A tryptophan near the start of the target chain is the most distinctive residue of this site, its broad indole ring set among aromatic, aliphatic and charged side chains. The target is a DUF4433 domain-containing protein from Gemmatimonadota, and the binder is a 63-residue minibinder.

Target sequence: MYHFTNWRWAIEAMFHFDAAKPTSLLYREDANGHFELVGAMYTAPARTTYADLDARIPLSVARWHEHVNWCLPPRGARQRWGEQRGGHPVFGPASPIATRAACDSVGGRFKPRVLGWMVHVRAFASDDPAVIWSVGHHPGAAGRP

Starting binder sequence: MSRRARRRRARRVARRARRGLRNLRPDDPFTLVGRPPSASAEEAVEANLRAFEIVERTLERYR

Predicted structure:
Amino acid sequence: MYHFTNWRWAIEAMFHFDAAKPTSLLYREDANGHFELVGAMYTAPARTTYADLDARIPLSVARWHEHVNWCLPPRGARQRWGEQRGGHPVFGPASPIATRAACDSVGGRFKPRVLGWMVHVRAFASDDPAVIWSVGHHPGAAGRP
Amino acid sequence: MSRRARRRRARRVARRARRGLRNLRPDDPFTLVGRPPSASAEEAVEANLRAFEIVERTLERYR
Repeated sequence: MYHFTNWRWAIEAMFHFDAAKPTSLLYREDANGHFELVGAMYTAPARTTYADLDARIPLSVARWHEHVNWCLPPRGARQRWGEQRGGHPVFGPASPIATRAACDSVGGRFKPRVLGWMVHVRAFASDDPAVIWSVGHHPGAAGRP
Repeated sequence: MSRRARRRRARRVARRARRGLRNLRPDDPFTLVGRPPSASAEEAVEANLRAFEIVERTLERYR
């Protein structure tokens, strides 16, 4: 799944929540290589308390989560984003590499925490709340249900 | 809230979404592996409106 970020609204989300200003729009690549619009994403700063996350969108339905323990390619090495090992990406959110030592061994940049809190709203997926608020499949995702 | 007030609010959200399309950019680390989206501007605005409505409905129900 791919994110297209509104940088202005991402900055505003550091200071206050506005449901009309999602940080990003979410796309999925289909079997033909075309992008399909899936929904939107909201964010909050990493220091945001659970009480404040609940006040933005209730924790009873919103799967607020952080991405932790990512291995990123070196800055400027864009071609390395596509590296595969054992049928898995070497770098990025789908990589099984989740420790500093493993990331260093492939020459990556280890990030123990990536961005702040986020929640997905899959607005085109279904009218079923379980589908609308579902978390994407990411190794190292951490958050509350 | 009245039906007319909801429609006026929805129009404001749609205008904000259209203006916000100028700011959309691929985001590293999430977005820089793939191609730019093929969805129309109208579909992007609709996604914003549906997301907004779902969040507002949730807030009204659980607060």

That tryptophan is target Trp9. The structures and effects described here are all model predictions, untested by experiment. Every mutation is in the binder, and each mutant is made from and compared with the baseline, the best design so far.

Ala51Leu, in the second helix, is predicted to weaken binding and is discarded. Leucine adds hydrophobic bulk, but neither the starting design nor the mutant can be placed reliably on the target, so contacts offer no explanation.

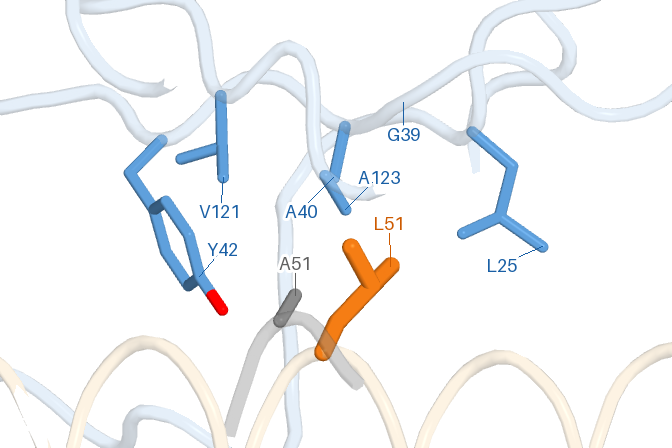
Ala51Leu, with the old side chain gray, the new one orange and target residues blue, including Leu25, Tyr42 and Val121. Dashes in these pictures mark polar contacts in a single prediction; the description keeps to bonds found in a majority of the models.

Ala39Pro, in the loop before the second helix, is predicted to strengthen binding greatly. The binder now takes up a definite position, with Pro39 against target Phe4, Leu25 and Tyr27. Proline restricts the backbone and stacks well on aromatic rings, so it may both organize the loop and fill this patch. The mutant becomes the baseline.

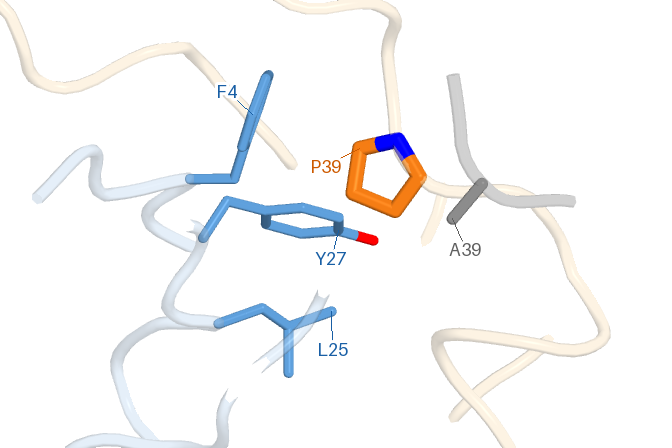
Ala39Pro beside target Phe4, Leu25 and Tyr27, with the earlier binder overlaid on the mutant's pose.

Ala51Gln is expected to hurt badly and is dropped. In the baseline, Ala51 rests against target Tyr42; with glutamine, no dependable binding mode remains. A long polar side chain probably fits poorly where a methyl group lets the helix lie close.

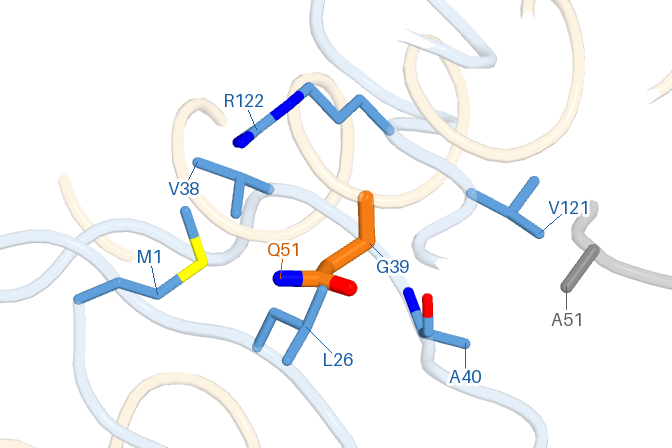
Ala51Gln overlaid on the earlier pose, near target Gly39, Ala40 and Val121.

Thr58Ile, farther along the same helix, is predicted to impair binding severely. Threonine contacts target Pro58 and Val61, whereas the mutant has no settled position. Although those neighbors are hydrophobic, replacing a hydroxyl with an ethyl group may crowd them. Thr58 stays.

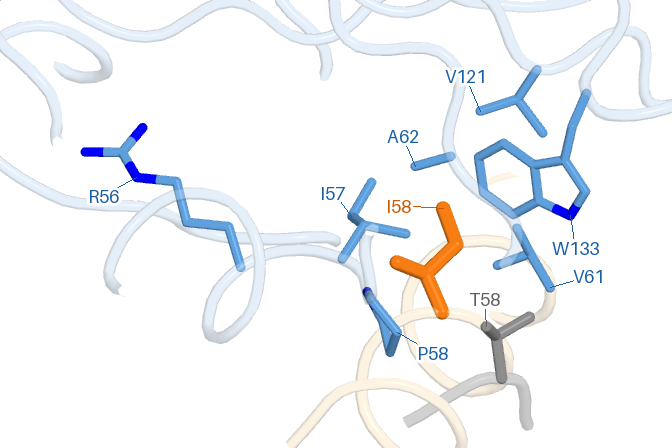
Thr58Ile overlaid on the earlier pose, near target Pro58, Val61 and Trp133.

The loop mutation Arg35Glu is predicted to improve binding and joins the baseline. Neither side chain keeps a contact with the target, so the interface does not explain the gain. Reducing the positive charge of this arginine-rich binder is one possible cause.

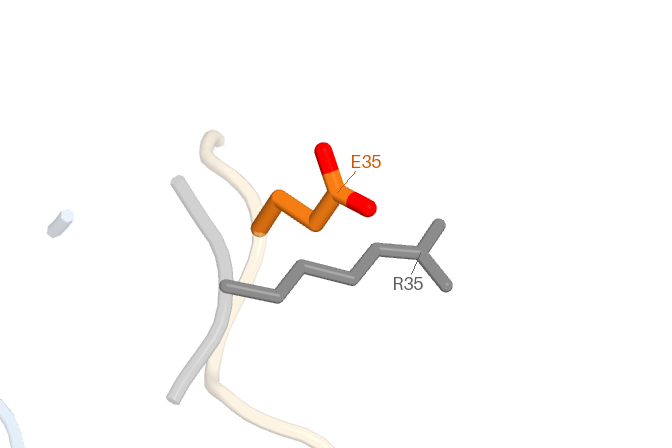
Arg35Glu, with no target residue near enough to show.

Arg16Asp+Glu56Met, one mutation in each helix, is predicted to be harmless but no help, and is not kept. Asp16 still meets target Trp9 but loses arginine's contact with Lys21, while position 56 only grazes target Ala19 in either form. Elsewhere, binder Arg63 gains a hydrogen bond to the backbone of target Ala55, and binder Leu32 leaves target Trp81. These changes may offset one another.

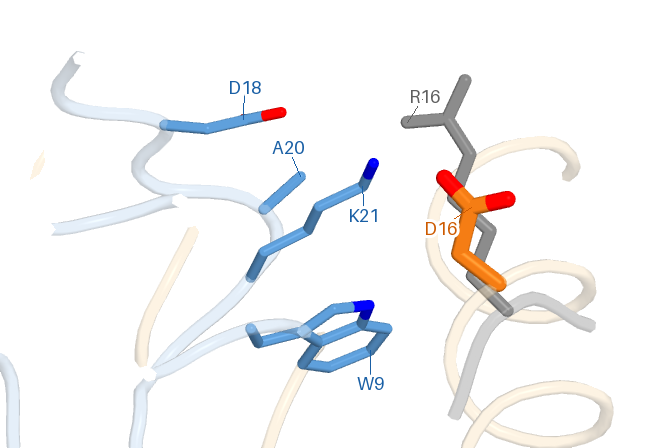
Arg16Asp with target Trp9, Asp18, Ala20 and Lys21.

Gly20Ala, in the first helix, is predicted to be very harmful. The glycine backbone hydrogen-bonds to target Asn6, and adding just a methyl group leaves the binder's placement uncertain. The approach here is probably too close for a side chain, and Gly20 is retained.

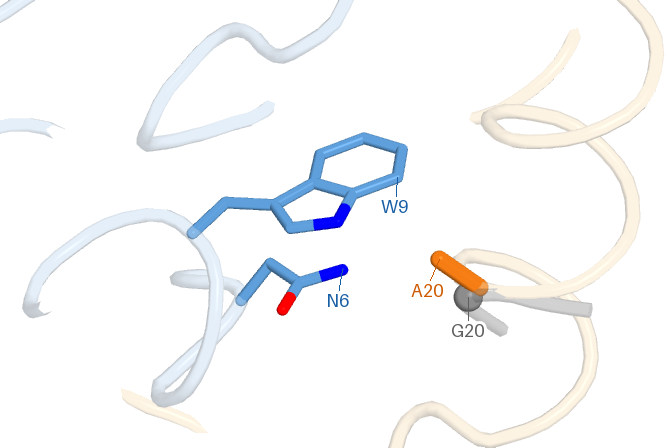
Gly20Ala overlaid on the earlier pose, near target Asn6 and Trp9.

Thr31His+Leu32Pro, in the loop, is expected to help. Thr31 has no lasting partner, but His31 lies against target Tyr2 and Phe4 and hydrogen-bonds to the backbone of target His3, which suits histidine's flat, polar ring. Pro32 preserves leucine's contact with target Trp81 and may stiffen the loop. Their contributions cannot be separated, and both enter the baseline.

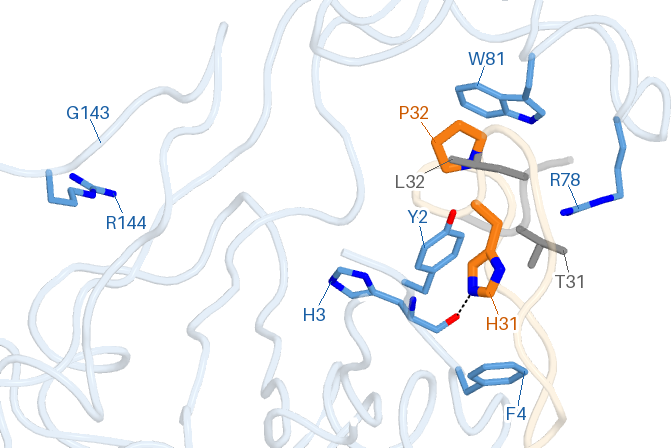
Thr31His+Leu32Pro with target Tyr2, His3, Phe4 and Trp81.

Leu59Ala, late in the second helix, is predicted to weaken binding. Leucine sits against target Pro58, which alanine scarcely reaches. The longer side chain apparently provides useful hydrophobic cover, and it stays.

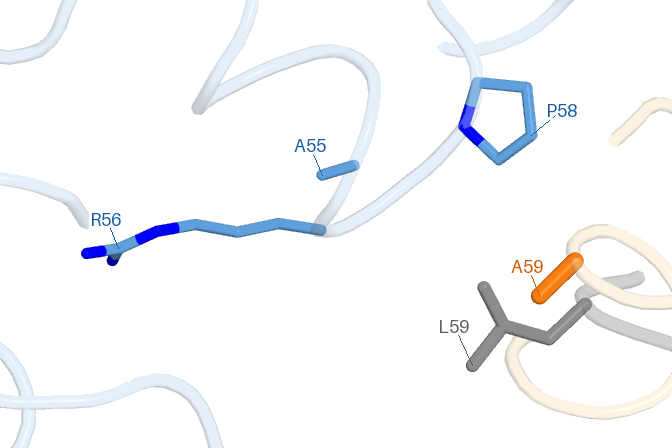
Leu59Ala with target Ala55, Arg56 and Pro58.

With Pro39Leu, the prediction is impaired binding. Leucine keeps target Tyr27 but gives up Phe4 and Leu25. Binder Pro36 also leaves target Tyr2, and binder Glu43 loses its hydrogen bond and packing with Tyr27, although binder Val13 gains target Ala20. Proline, which is kept, fares better than both alanine and leucine, suggesting that its shape and rigidity matter more than hydrophobicity alone.

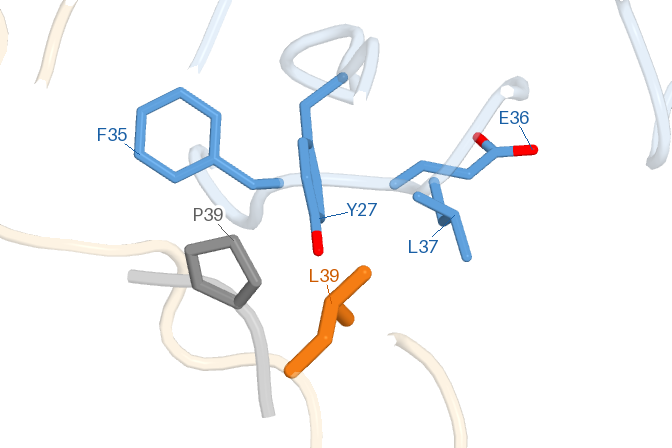
Pro39Leu near target Tyr27, Phe35 and Leu37, with the earlier binder overlaid on the mutant's pose.

Asn23His+Arg25Leu, where the first helix gives way to a short strand, is predicted to weaken binding sharply and is rejected. The backbone hydrogen bonds from position 23 to target Trp7 and from position 25 to target Thr5 survive. However, His23 lacks asparagine's contact with target Asn6, and binder Glu43 parts from target Leu37. These modest losses do not fully explain so large an effect, and neither mutation can be singled out.

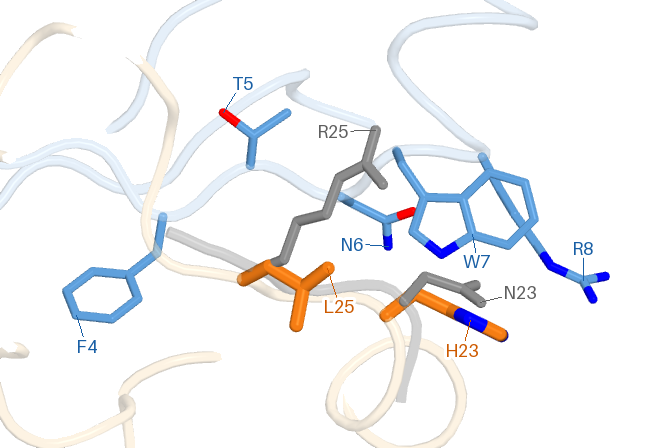
Asn23His+Arg25Leu with target Thr5, Asn6, Trp7 and Arg8.

Pro32Leu+Ala51Phe is predicted to be very harmful, and the baseline stands. Pro32 contacts target Trp81 and Ala51 contacts target Tyr42, but the mutant cannot be positioned with confidence. Leu32 also reaches Trp81 in an earlier baseline, whereas every enlargement of Ala51 fares poorly. Crowding by phenylalanine is therefore the likelier cause, though the pair does not isolate it.

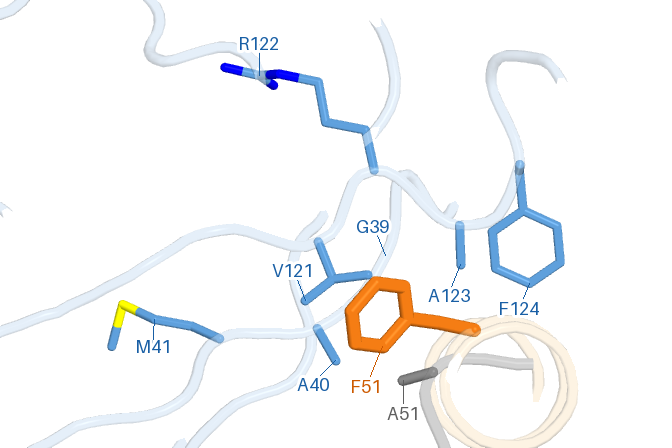
Ala51Phe overlaid on the earlier pose, near target Gly39, Ala40, Val121 and Phe124.

Ala17Arg+Leu24Met, in the first helix and the strand, is expected to hurt and is set aside. Alanine only brushes target Trp9, whereas arginine lies along Trp9, Ser24 and Leu25 and hydrogen-bonds to the target backbone at Phe4, Pro22 and Thr23. Met24, though, gives up target Asn6 for glancing contact with Tyr2 and His3. Binder Gly20 loses its bond to Asn6, and binder Arg16 loses target Trp9 and a salt bridge to target Asp18. Instead, binder Val13 meets Trp9, and binder Arg9 pairs with Asp18 near the like charge of target Lys21. New contacts, it seems, need not repay those they displace.

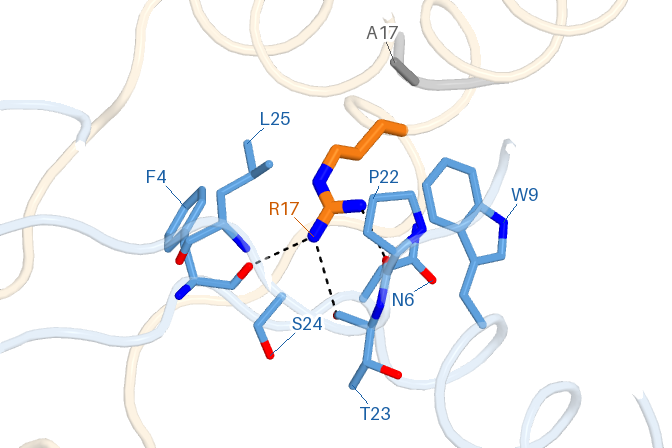
Ala17Arg with target Phe4, Trp9, Pro22, Thr23, Ser24 and Leu25.

Pro37His+Glu46Asp, in the loop and second helix, is predicted to leave binding about the same and is not adopted. His37 adds target Phe4 and Tyr27 to proline's contact with Phe35, and either acid at position 46 lies against target Phe124. Meanwhile, binder Pro36 loses target Tyr2 and Phe4, and binder Pro39 loses target Leu25. The loop appears to redistribute its contacts without net gain.

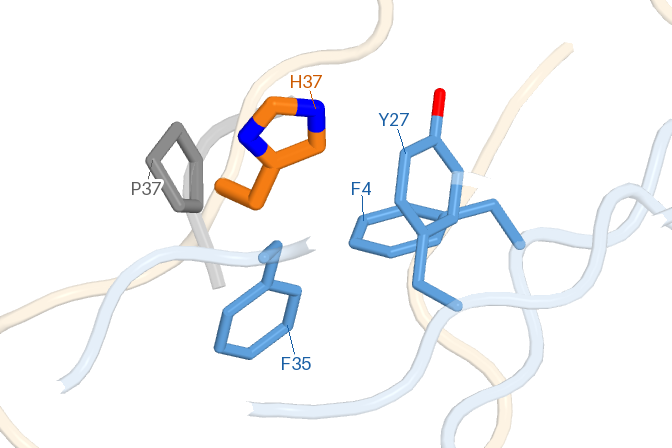
Pro37His with target Phe4, Tyr27 and Phe35.

Leu24Asn, in the strand, is predicted to impair binding. Leucine rests on target Asn6; asparagine instead meets target His3 and hydrogen-bonds to its backbone and to target Thr5. The first helix changes partners just as with Ala17Arg+Leu24Met, losing the same contacts at Gly20 and Arg16 and gaining the same ones at Arg9 and Val13. This recurrence suggests that Leu24, which stays, helps seat that helix.

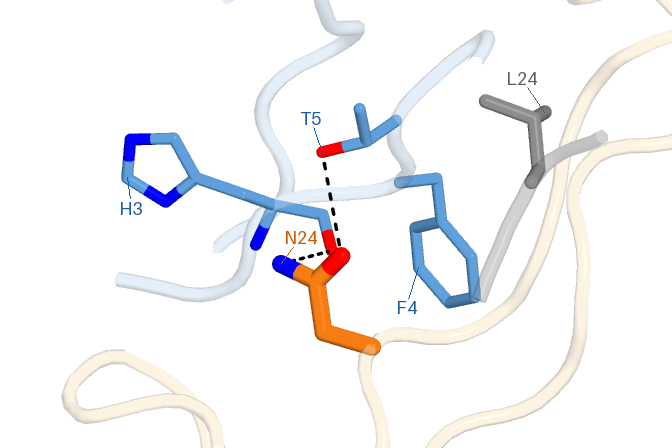
Leu24Asn with target His3, Phe4 and Thr5, the earlier binder overlaid on the mutant's pose.

In the loop, Phe30Arg is predicted to weaken binding and is discarded. Phenylalanine nestles among target His3, His67, Trp70 and Leu115, while arginine merely skims target Trp81 and Gly82. Binder Asp27 also loses its packing against target Thr5, as does binder Pro36 against target Tyr2. A flexible, charged side chain is probably a poor substitute for a ring in this largely aromatic pocket.

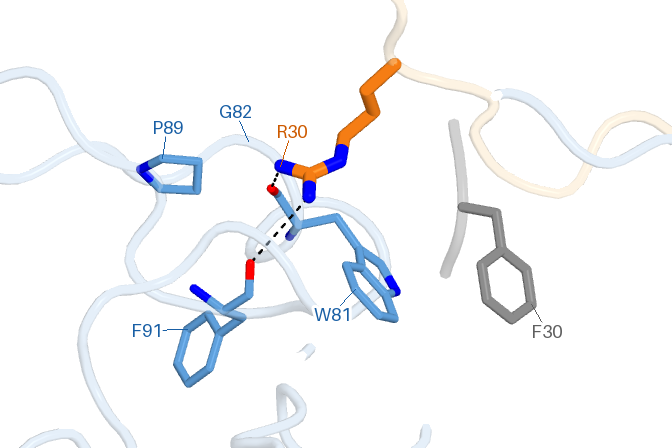
Phe30Arg near target Trp81 and Gly82, with the earlier binder overlaid on the mutant's pose.

Arg25Glu+Asp28Glu is expected to make little difference and is not carried forward. Despite the charge reversal, strand position 25 keeps its hydrogen bond to target Thr5, plausibly because only backbone atoms form it. Loop position 28 trades a salt bridge with target Arg78 for one with target Arg109. Packing is lost between binder Asp27 and target Thr5 and between binder Thr58 and target Pro58, at no evident net cost.

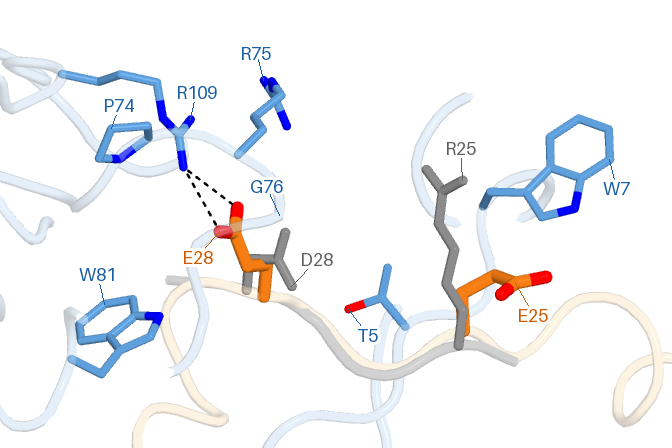
Arg25Glu+Asp28Glu with target Thr5, Trp7, Trp81 and Arg109.

Pro29Phe+Asn48Val, in the loop and second helix, is predicted to impair binding severely and is rejected. Pro29 lightly touches target Trp70, Trp81 and Val114, whereas Phe29 just reaches target Thr5. Val48 keeps target Pro22 and adds Trp9, while binder Val13 gains target Ala20 and binder Ala47 gains target Leu25. However, binder Asn23 loses target Asn6 and Trp7, including the backbone hydrogen bond to Trp7. Disturbed backbone pairing may explain the result, and either mutation could cause it.

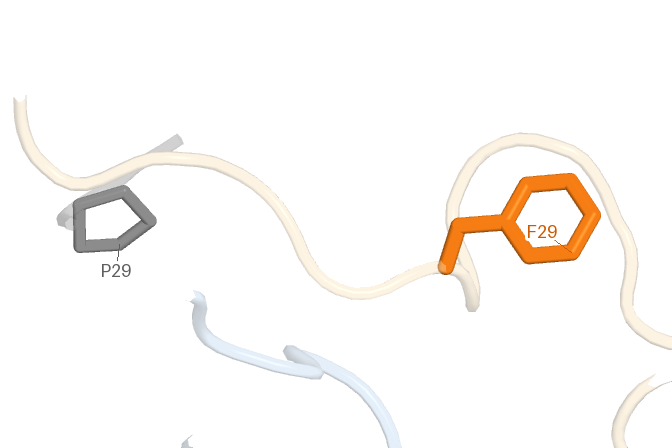
Pro29Phe, with the earlier binder overlaid on the mutant's pose and no target residue near enough to show.

The best design carries Thr31His+Leu32Pro+Arg35Glu+Ala39Pro. It is predicted to bind far better than the starting design, with a confidently modelled interface.

Final binder sequence: MSRRARRRRARRVARRARRGLRNLRPDDPFHPVGEPPSPSAEEAVEANLRAFEIVERTLERYR

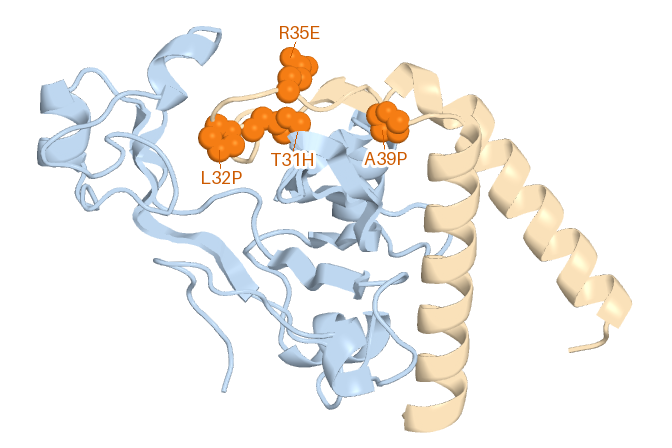
The final complex, with the target pale blue, the binder pale orange and the side chains that differ from the start as orange spheres.

The predictions favor a binder that pairs its backbone at positions 23, 25 and 27 with target Trp7, Thr5 and His3, supported by a glycine at 20 and a leucine at 24 beside target Asn6. In the loop, they favor rings: Phe30 in the pocket around target Trp70, His31 together with Pro32, and above all Pro39 against target Phe4, Leu25 and Tyr27. Glutamate is preferred to arginine at 35, though it has no steady partner. Along the second helix, size appears decisive, with a small Ala51 against target Tyr42, a compact Thr58, and a longer hydrophobic Leu59 covering target Pro58. The predictions argue against added bulk at binder positions 20, 51 and 58, arginine at 30, a shortened side chain at 59, and new contacts made at the expense of the hydrogen bonds to target Asn6 and Trp7.